Student: The target is an IPT/TIG domain-containing protein from Roseateles, with this sequence: MPNTYYVQAQVDTPTGQIAVANYYIDKKCSQPATLPLSVALSAGACTIIQATDSTLTLVGAVFKTIGGVPVLTSNNFYPASQGSVSISMPTDDMVTKGVVLLFSDPLQVSALYPTSDPQITNET

The starting nanobody is: QVQLVESGGGLVQPGGSLRLSCVASGFASLGLSINFMGWFRQAPGKEREGLSLIAVGDGGTTSYSDSVKGRFTISRDNAKNTVYLQMNSLKPEDTAVYYCVAGPDVALLDQAYWGQGTQVTVSS

Predicted complex (target, then binder):
Amino acid sequence: MPNTYYVQAQVDTPTGQIAVANYYIDKKCSQPATLPLSVALSAGACTIIQATDSTLTLVGAVFKTIGGVPVLTSNNFYPASQGSVSISMPTDDMVTKGVVLLFSDPLQVSALYPTSDPQITNET
Amino acid sequence: QVQLVESGGGLVQPGGSLRLSCVASGFASLGLSINFMGWFRQAPGKEREGLSLIAVGDGGTTSYSDSVKGRFTISRDNAKNTVYLQMNSLKPEDTAVYYCVAGPDVALLDQAYWGQGTQVTVSS
Repeated sequence: MPNTYYVQAQVDTPTGQIAVANYYIDKKCSQPATLPLSVALSAGACTIIQATDSTLTLVGAVFKTIGGVPVLTSNNFYPASQGSVSISMPTDDMVTKGVVLLFSDPLQVSALYPTSDPQITNET
Repeated sequence: QVQLVESGGGLVQPGGSLRLSCVASGFASLGLSINFMGWFRQAPGKEREGLSLIAVGDGGTTSYSDSVKGRFTISRDNAKNTVYLQMNSLKPEDTAVYYCVAGPDVALLDQAYWGQGTQVTVSS
């Protein structure tokens, strides 16, 4: 069970409002990941790395399922660094986090493209 | 030595067309990957402006700035590490030096390789 996953994303429709993401277990993006994404309970985080053969840039991640309360705080936003984001996961409890990845297009400075997935779970 | 060589620039009347080419060389011998290619331009007294990007991997996804979308088309020849920019419906505002860019990761544009540029002049 890997603790790091790779994502490829592209803008979904002619309207250009969301990103469609595909997830992989390898850097070459040749082995698809099973959704929901899974990490070991002991990992403490799920790391998502953007594939390098993309026209989009991963800028961050937010939770979209927070116990039924939509709260946007520093506790539920994870900024990306150099195309990588790490989403904290507890090590003493099994949970599922609904996550939205945020992508930007270097050529479309006013737009952010959210994903509709992934869910991330930790397990033994 | 990494090298990007643009060609196809010149003088053209408004409404005309030009096709730019860029050949990338020296990447494989240095163990460097090309995972995206693209085109930027810089007019006198202005900041460099991104025009179009193309991913080299899966599907060859493309991106365009709003200033050229619908008029310019990026394409590539995978076998020759060559990228093209078909420019139609040219306007005087398109007058600039056009630069080819290539690199391993669009998230790391500051680490990309750039060509010397080719002049495009649109005037009546």

Tutor: All structures and outcomes here come from computer predictions rather than measurements.

Student: How does a candidate with N35E/V106Y in the binder fare?

Tutor: It ranks far lower than the start. Originally, N35 in CDR1 hydrogen-bonds to target T52 and rests against D53, while V106 in CDR3 lies against target S54 and T55. The candidate has no reliably modelled position on the target, and either replacement could be responsible.

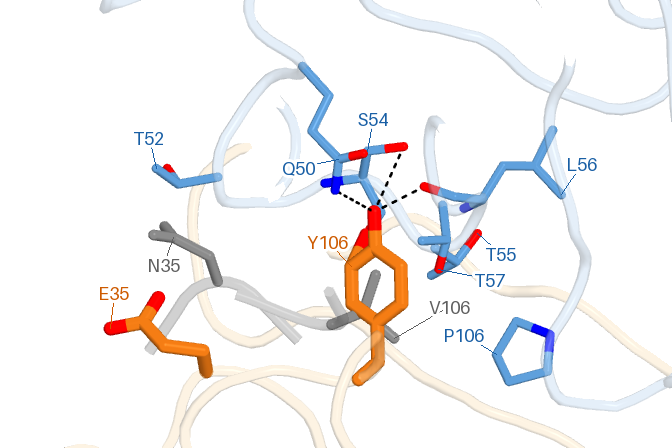
N35E/V106Y near target T52, S54 and T55, with old side chains in gray, new ones in orange and target residues in blue. These views use one predicted model apiece and draw its polar contacts as dashes; a bond that most other predictions lack is treated as absent in the text.

Student: What about L53F?

Tutor: Predicted affinity is much lower than for the start. Binder L53, in CDR2, nestles against target T55, P106 and L107. Phenylalanine is also hydrophobic, yet no convincing complex emerges, which suggests that its rigid ring is too large for this space.

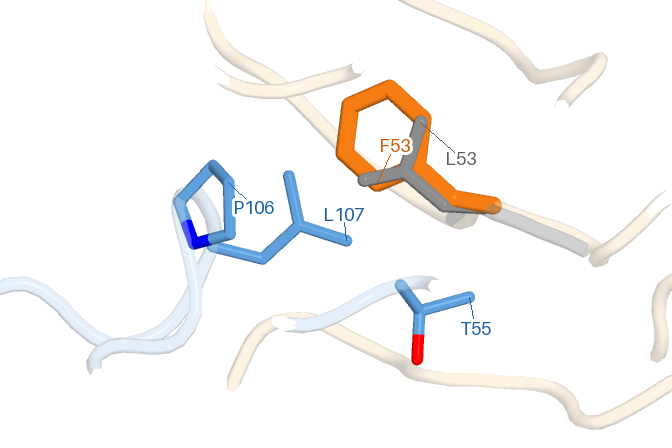
L53F laid onto the starting pose, beside target T55, P106 and L107.

Student: And D105E/V106Q, both in CDR3?

Tutor: That pair underperforms the start by a wide margin in silico. It lengthens the acidic side chain touching target T52 and puts a flexible, polar one where valine meets target S54 and T55. The binding mode becomes uncertain, and the two effects cannot be separated.

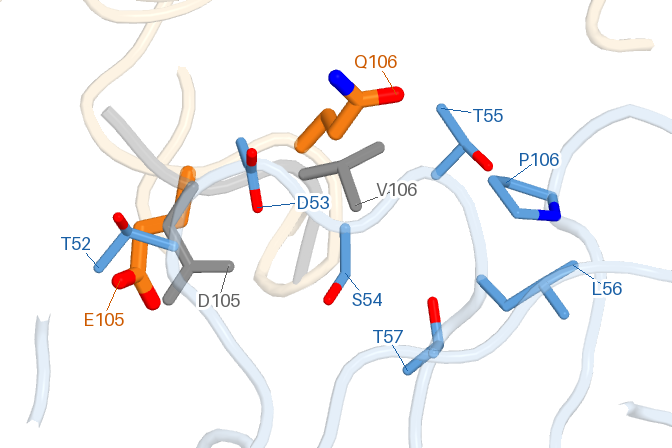
D105E/V106Q with target residues T52 through T57 and P106.

Student: What does L53W/T61H do?

Tutor: It is expected to be a far weaker binder than the start. In CDR2, an even larger ring replaces the leucine, and histidine replaces a threonine that touches target Q10. There is no dependable placement to inspect. Crowding at binder position 53 would agree with L53F, but the histidine's share is unknown.

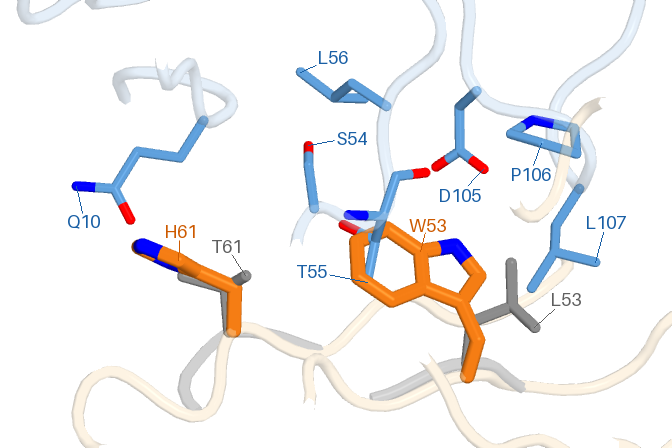
L53W/T61H superimposed on the starting pose, with target Q10, T55, P106 and L107.

Student: How does D105K/A107N compare?

Tutor: It ranks lower, so the start remains the running best. Lysine reverses the charge next to target T52, and asparagine adds bulk and polarity where CDR3's A107 sits against target T57. Either might disturb the fit, but the new contacts are too uncertain to say.

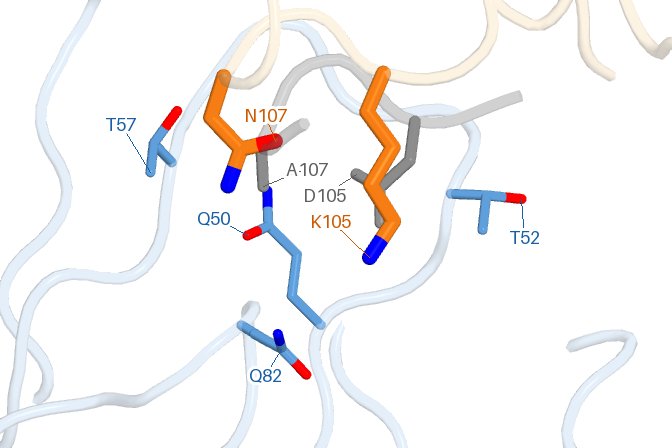
D105K/A107N alongside target Q50, T52, T57 and Q82.

Student: What happens with N35D/V106P?

Tutor: This candidate is predicted to bind much more weakly than the start, and its orientation is unresolved. Aspartate lacks asparagine's hydrogen-bond donor and brings negative charge close to target D53. Proline constrains the binder's backbone beside target S54 and T55. Both are plausible costs.

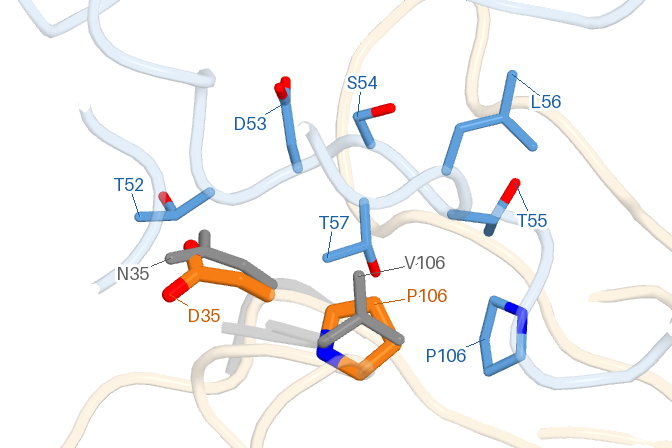
N35D/V106P near target T52, D53, S54 and T55.

Student: And A55K?

Tutor: It ranks far below the start. Binder A55, in CDR2, sets its methyl group against target S54, and with lysine no credible complex is modelled. A positive charge might seem suited to nearby target D53, but I infer that there is too little room for so long a side chain.

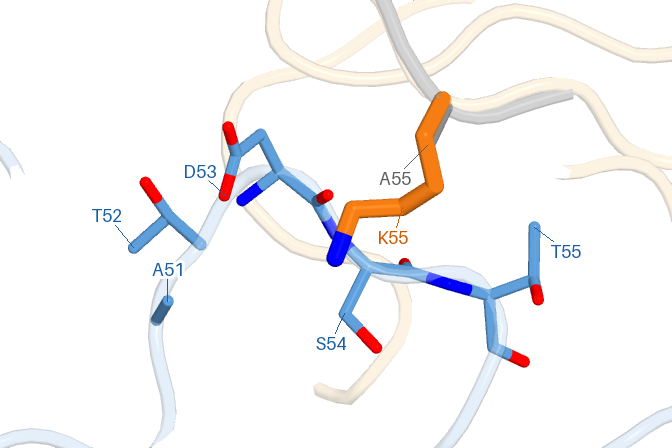
A55K overlaid on the starting pose, with target residues A51 through T55.

Student: What comes of V56T/D105S?

Tutor: Predicted affinity is higher, and this becomes the running best, with both replacements carried forward. Position 56 in CDR2 has no consistent target contact as either valine or threonine. Binder S105 only grazes target T52, which the aspartate rested against. Elsewhere, binder A55 gains contact with target D53, while binder D66 loses its hydrogen bond to target Q108 and binder V106 loses contact with target S54. These shifts do not clearly explain the gain, and neither replacement can take sole credit.

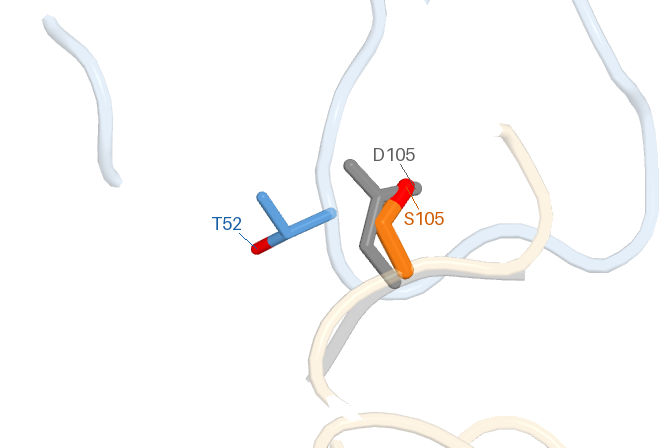
D105S beside target T52.

Student: On that background, what does L109F do?

Tutor: It ranks about level with the running best and is not kept. L109 in CDR3 only brushes target P106, and phenylalanine finds no lasting partner. Binder V106 picks up contact with target L56, without evident benefit.

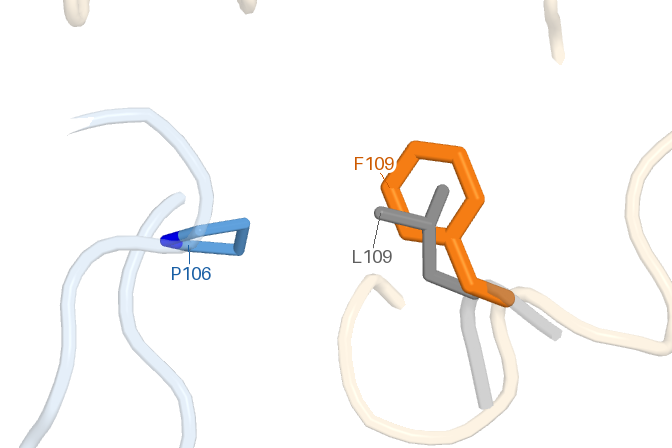
L109F with target P106.

Student: How about P104H/V106Y?

Tutor: The candidate is expected to be a much weaker binder than the running best. There, CDR3's P104 lightly touches target T52, and binder V106 fits against target T55 and P106. With two larger side chains, the nanobody cannot be placed with confidence.

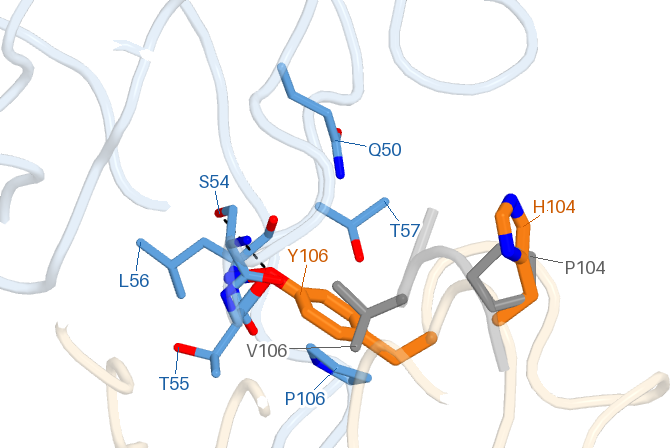
P104H/V106Y near target S54, T55, L56 and P106.

Student: And V106Y alone?

Tutor: It too ranks far lower than the running best, again without a trustworthy complex. Tyrosine is therefore enough by itself to cause a large drop. The space by target T55 and P106 probably suits a compact valine better than a bulky aromatic ring. That does not show that its earlier partners, N35E and P104H, are harmless.

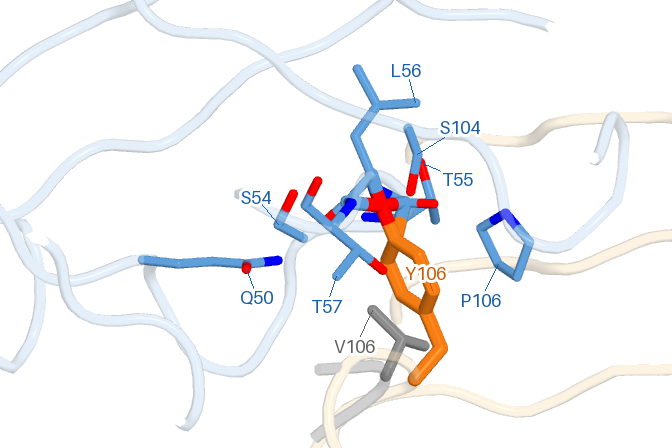
V106Y with target Q50, T55, T57 and P106.

Student: What is the result for L109A?

Tutor: Predicted affinity is essentially unchanged, and the running best stays. Alanine gives up the faint contact with target P106, while binder D66 regains its hydrogen bond to target Q108. Since both larger and smaller side chains are tolerated, binder position 109 seems peripheral.

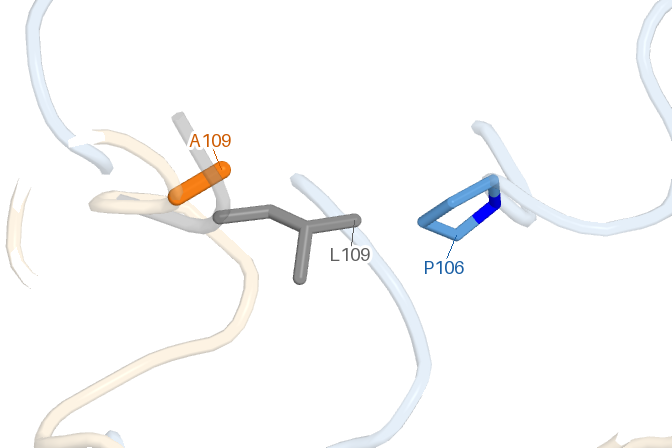
L109A with target P106.

Student: Where does V106N/L108M land?

Tutor: It greatly underperforms the running best in silico. Binder N106 still touches target P106, and it hydrogen-bonds to target Q50 and T57 and to the backbone of S54 and T55. In CDR3, M108 meets target Q82 just as leucine does. However, binder A55 loses contact with target S54, and framework S63 loses its hydrogen bond to the target's D105. Perhaps the new bonds fail to repay the cost of stripping water from asparagine, though methionine may also contribute. Extra hydrogen bonds do not guarantee a better design.

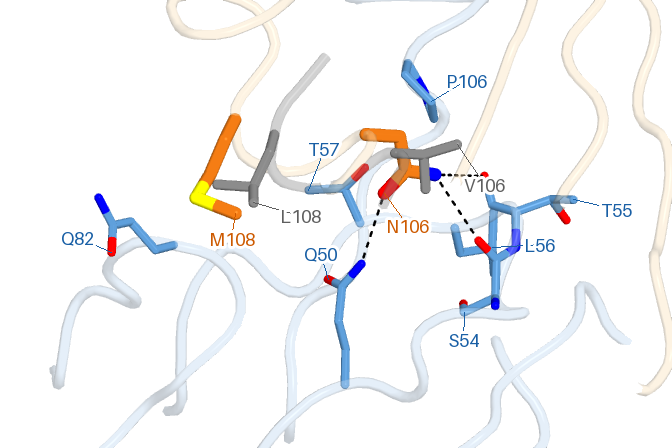
V106N/L108M among target Q50, S54, T55, T57, Q82 and P106.

Student: What about L53I/A55S?

Tutor: It is predicted to bind more weakly than the running best. Isoleucine keeps leucine's contact with target L107 but trades P106 for T55. Serine stays against target D53 and hydrogen-bonds to its backbone, but lacks alanine's contact with S54. Binder V106 also gains contact with target L56. This patch appears sensitive even to modest changes in shape, although the responsible replacement is unclear.

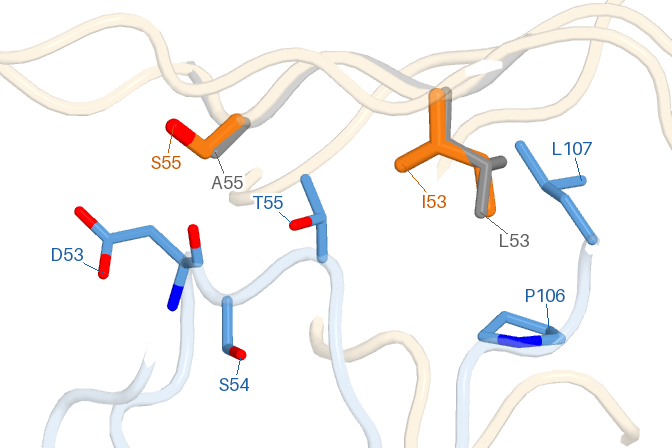
L53I/A55S beside target D53, S54, T55, P106 and L107.

Student: And L53F/A55E at the same positions?

Tutor: That ranks far below the running best, with no well-defined binding mode. Phenylalanine may again crowd target P106 and L107. Glutamate puts a long, negative side chain where alanine meets target D53 and S54, so repulsion could add to the cost.

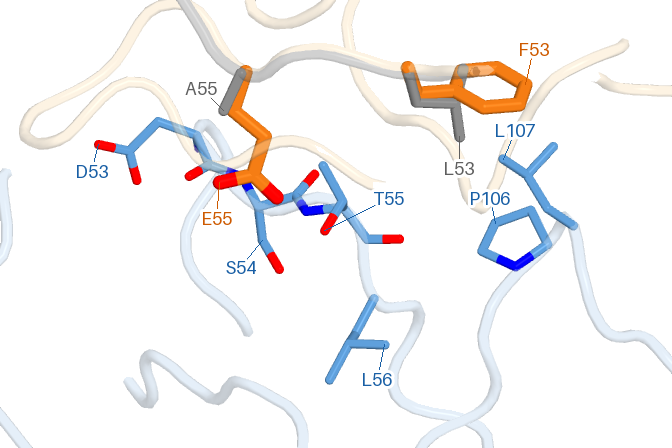
L53F/A55E laid onto the earlier design's pose, with target D53, S54, P106 and L107.

Student: How does G59S fare?

Tutor: It outperforms the running best in silico and is kept. G59 in CDR2 has no persistent target contact, whereas serine hydrogen-bonds to target D53 through both its backbone and its side chain. Binder D58 adds a backbone hydrogen bond to the same aspartate, and binder D66 bonds to target Q108 again. A small hydroxyl donor suits a carboxylate, and probably helps the loop settle around it.

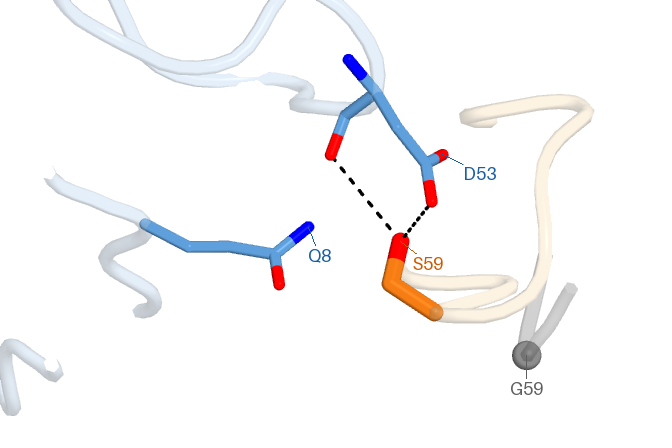
G59S near target Q8 and D53.

Student: Which design is best overall?

Tutor: The one carrying V56T/G59S/D105S, which ranks far higher than the start, with a moderately confident predicted interface. Its sequence is: QVQLVESGGGLVQPGGSLRLSCVASGFASLGLSINFMGWFRQAPGKEREGLSLIATGDSGTTSYSDSVKGRFTISRDNAKNTVYLQMNSLKPEDTAVYYCVAGPSVALLDQAYWGQGTQVTVSS

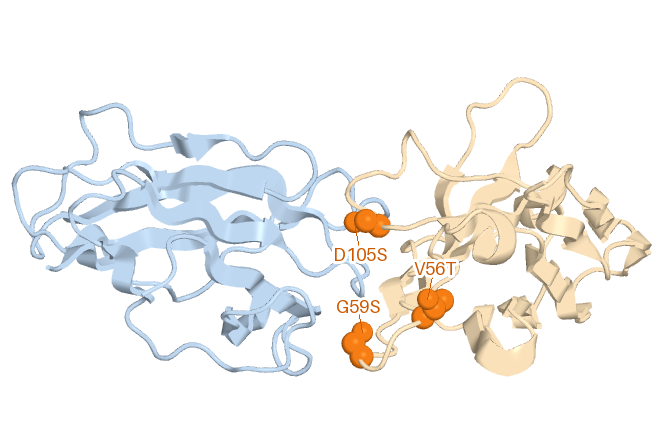
The whole final complex, with the target in pale blue, the binder in pale orange and the V56T/G59S/D105S side chains as orange spheres.

Student: So what does this target want from a binder?

Tutor: The predictions favor compact side chains around the target loop from T52 to L56, with hydrogen-bond donors facing target D53. CDR2 supplies those through the backbones of G57, D58 and S59 and the S59 hydroxyl. For nonpolar contact, they favor leucine at binder position 53 against target T55, P106 and L107, alanine at 55 against target D53 and S54, and valine at 106 against target T55 and L56, with its backbone bonding to T57.

Around that core, binder N35 and S105 meet target T52, binder T61 meets target Q10, and binder L108 meets target Q82. The framework takes part too, with S63 against target T55, and D66 and the Y64 backbone bonding to target Q108. Serine at binder position 105 is supported only together with T56, while position 109 tolerates both replacements tried.

The predictions argue most directly against aromatic rings at binder positions 53 and 106 and lysine at 55. Acidic residues at 35 or 55, and glutamine, asparagine or proline at 106, also look unfavorable, though that evidence comes only from paired replacements.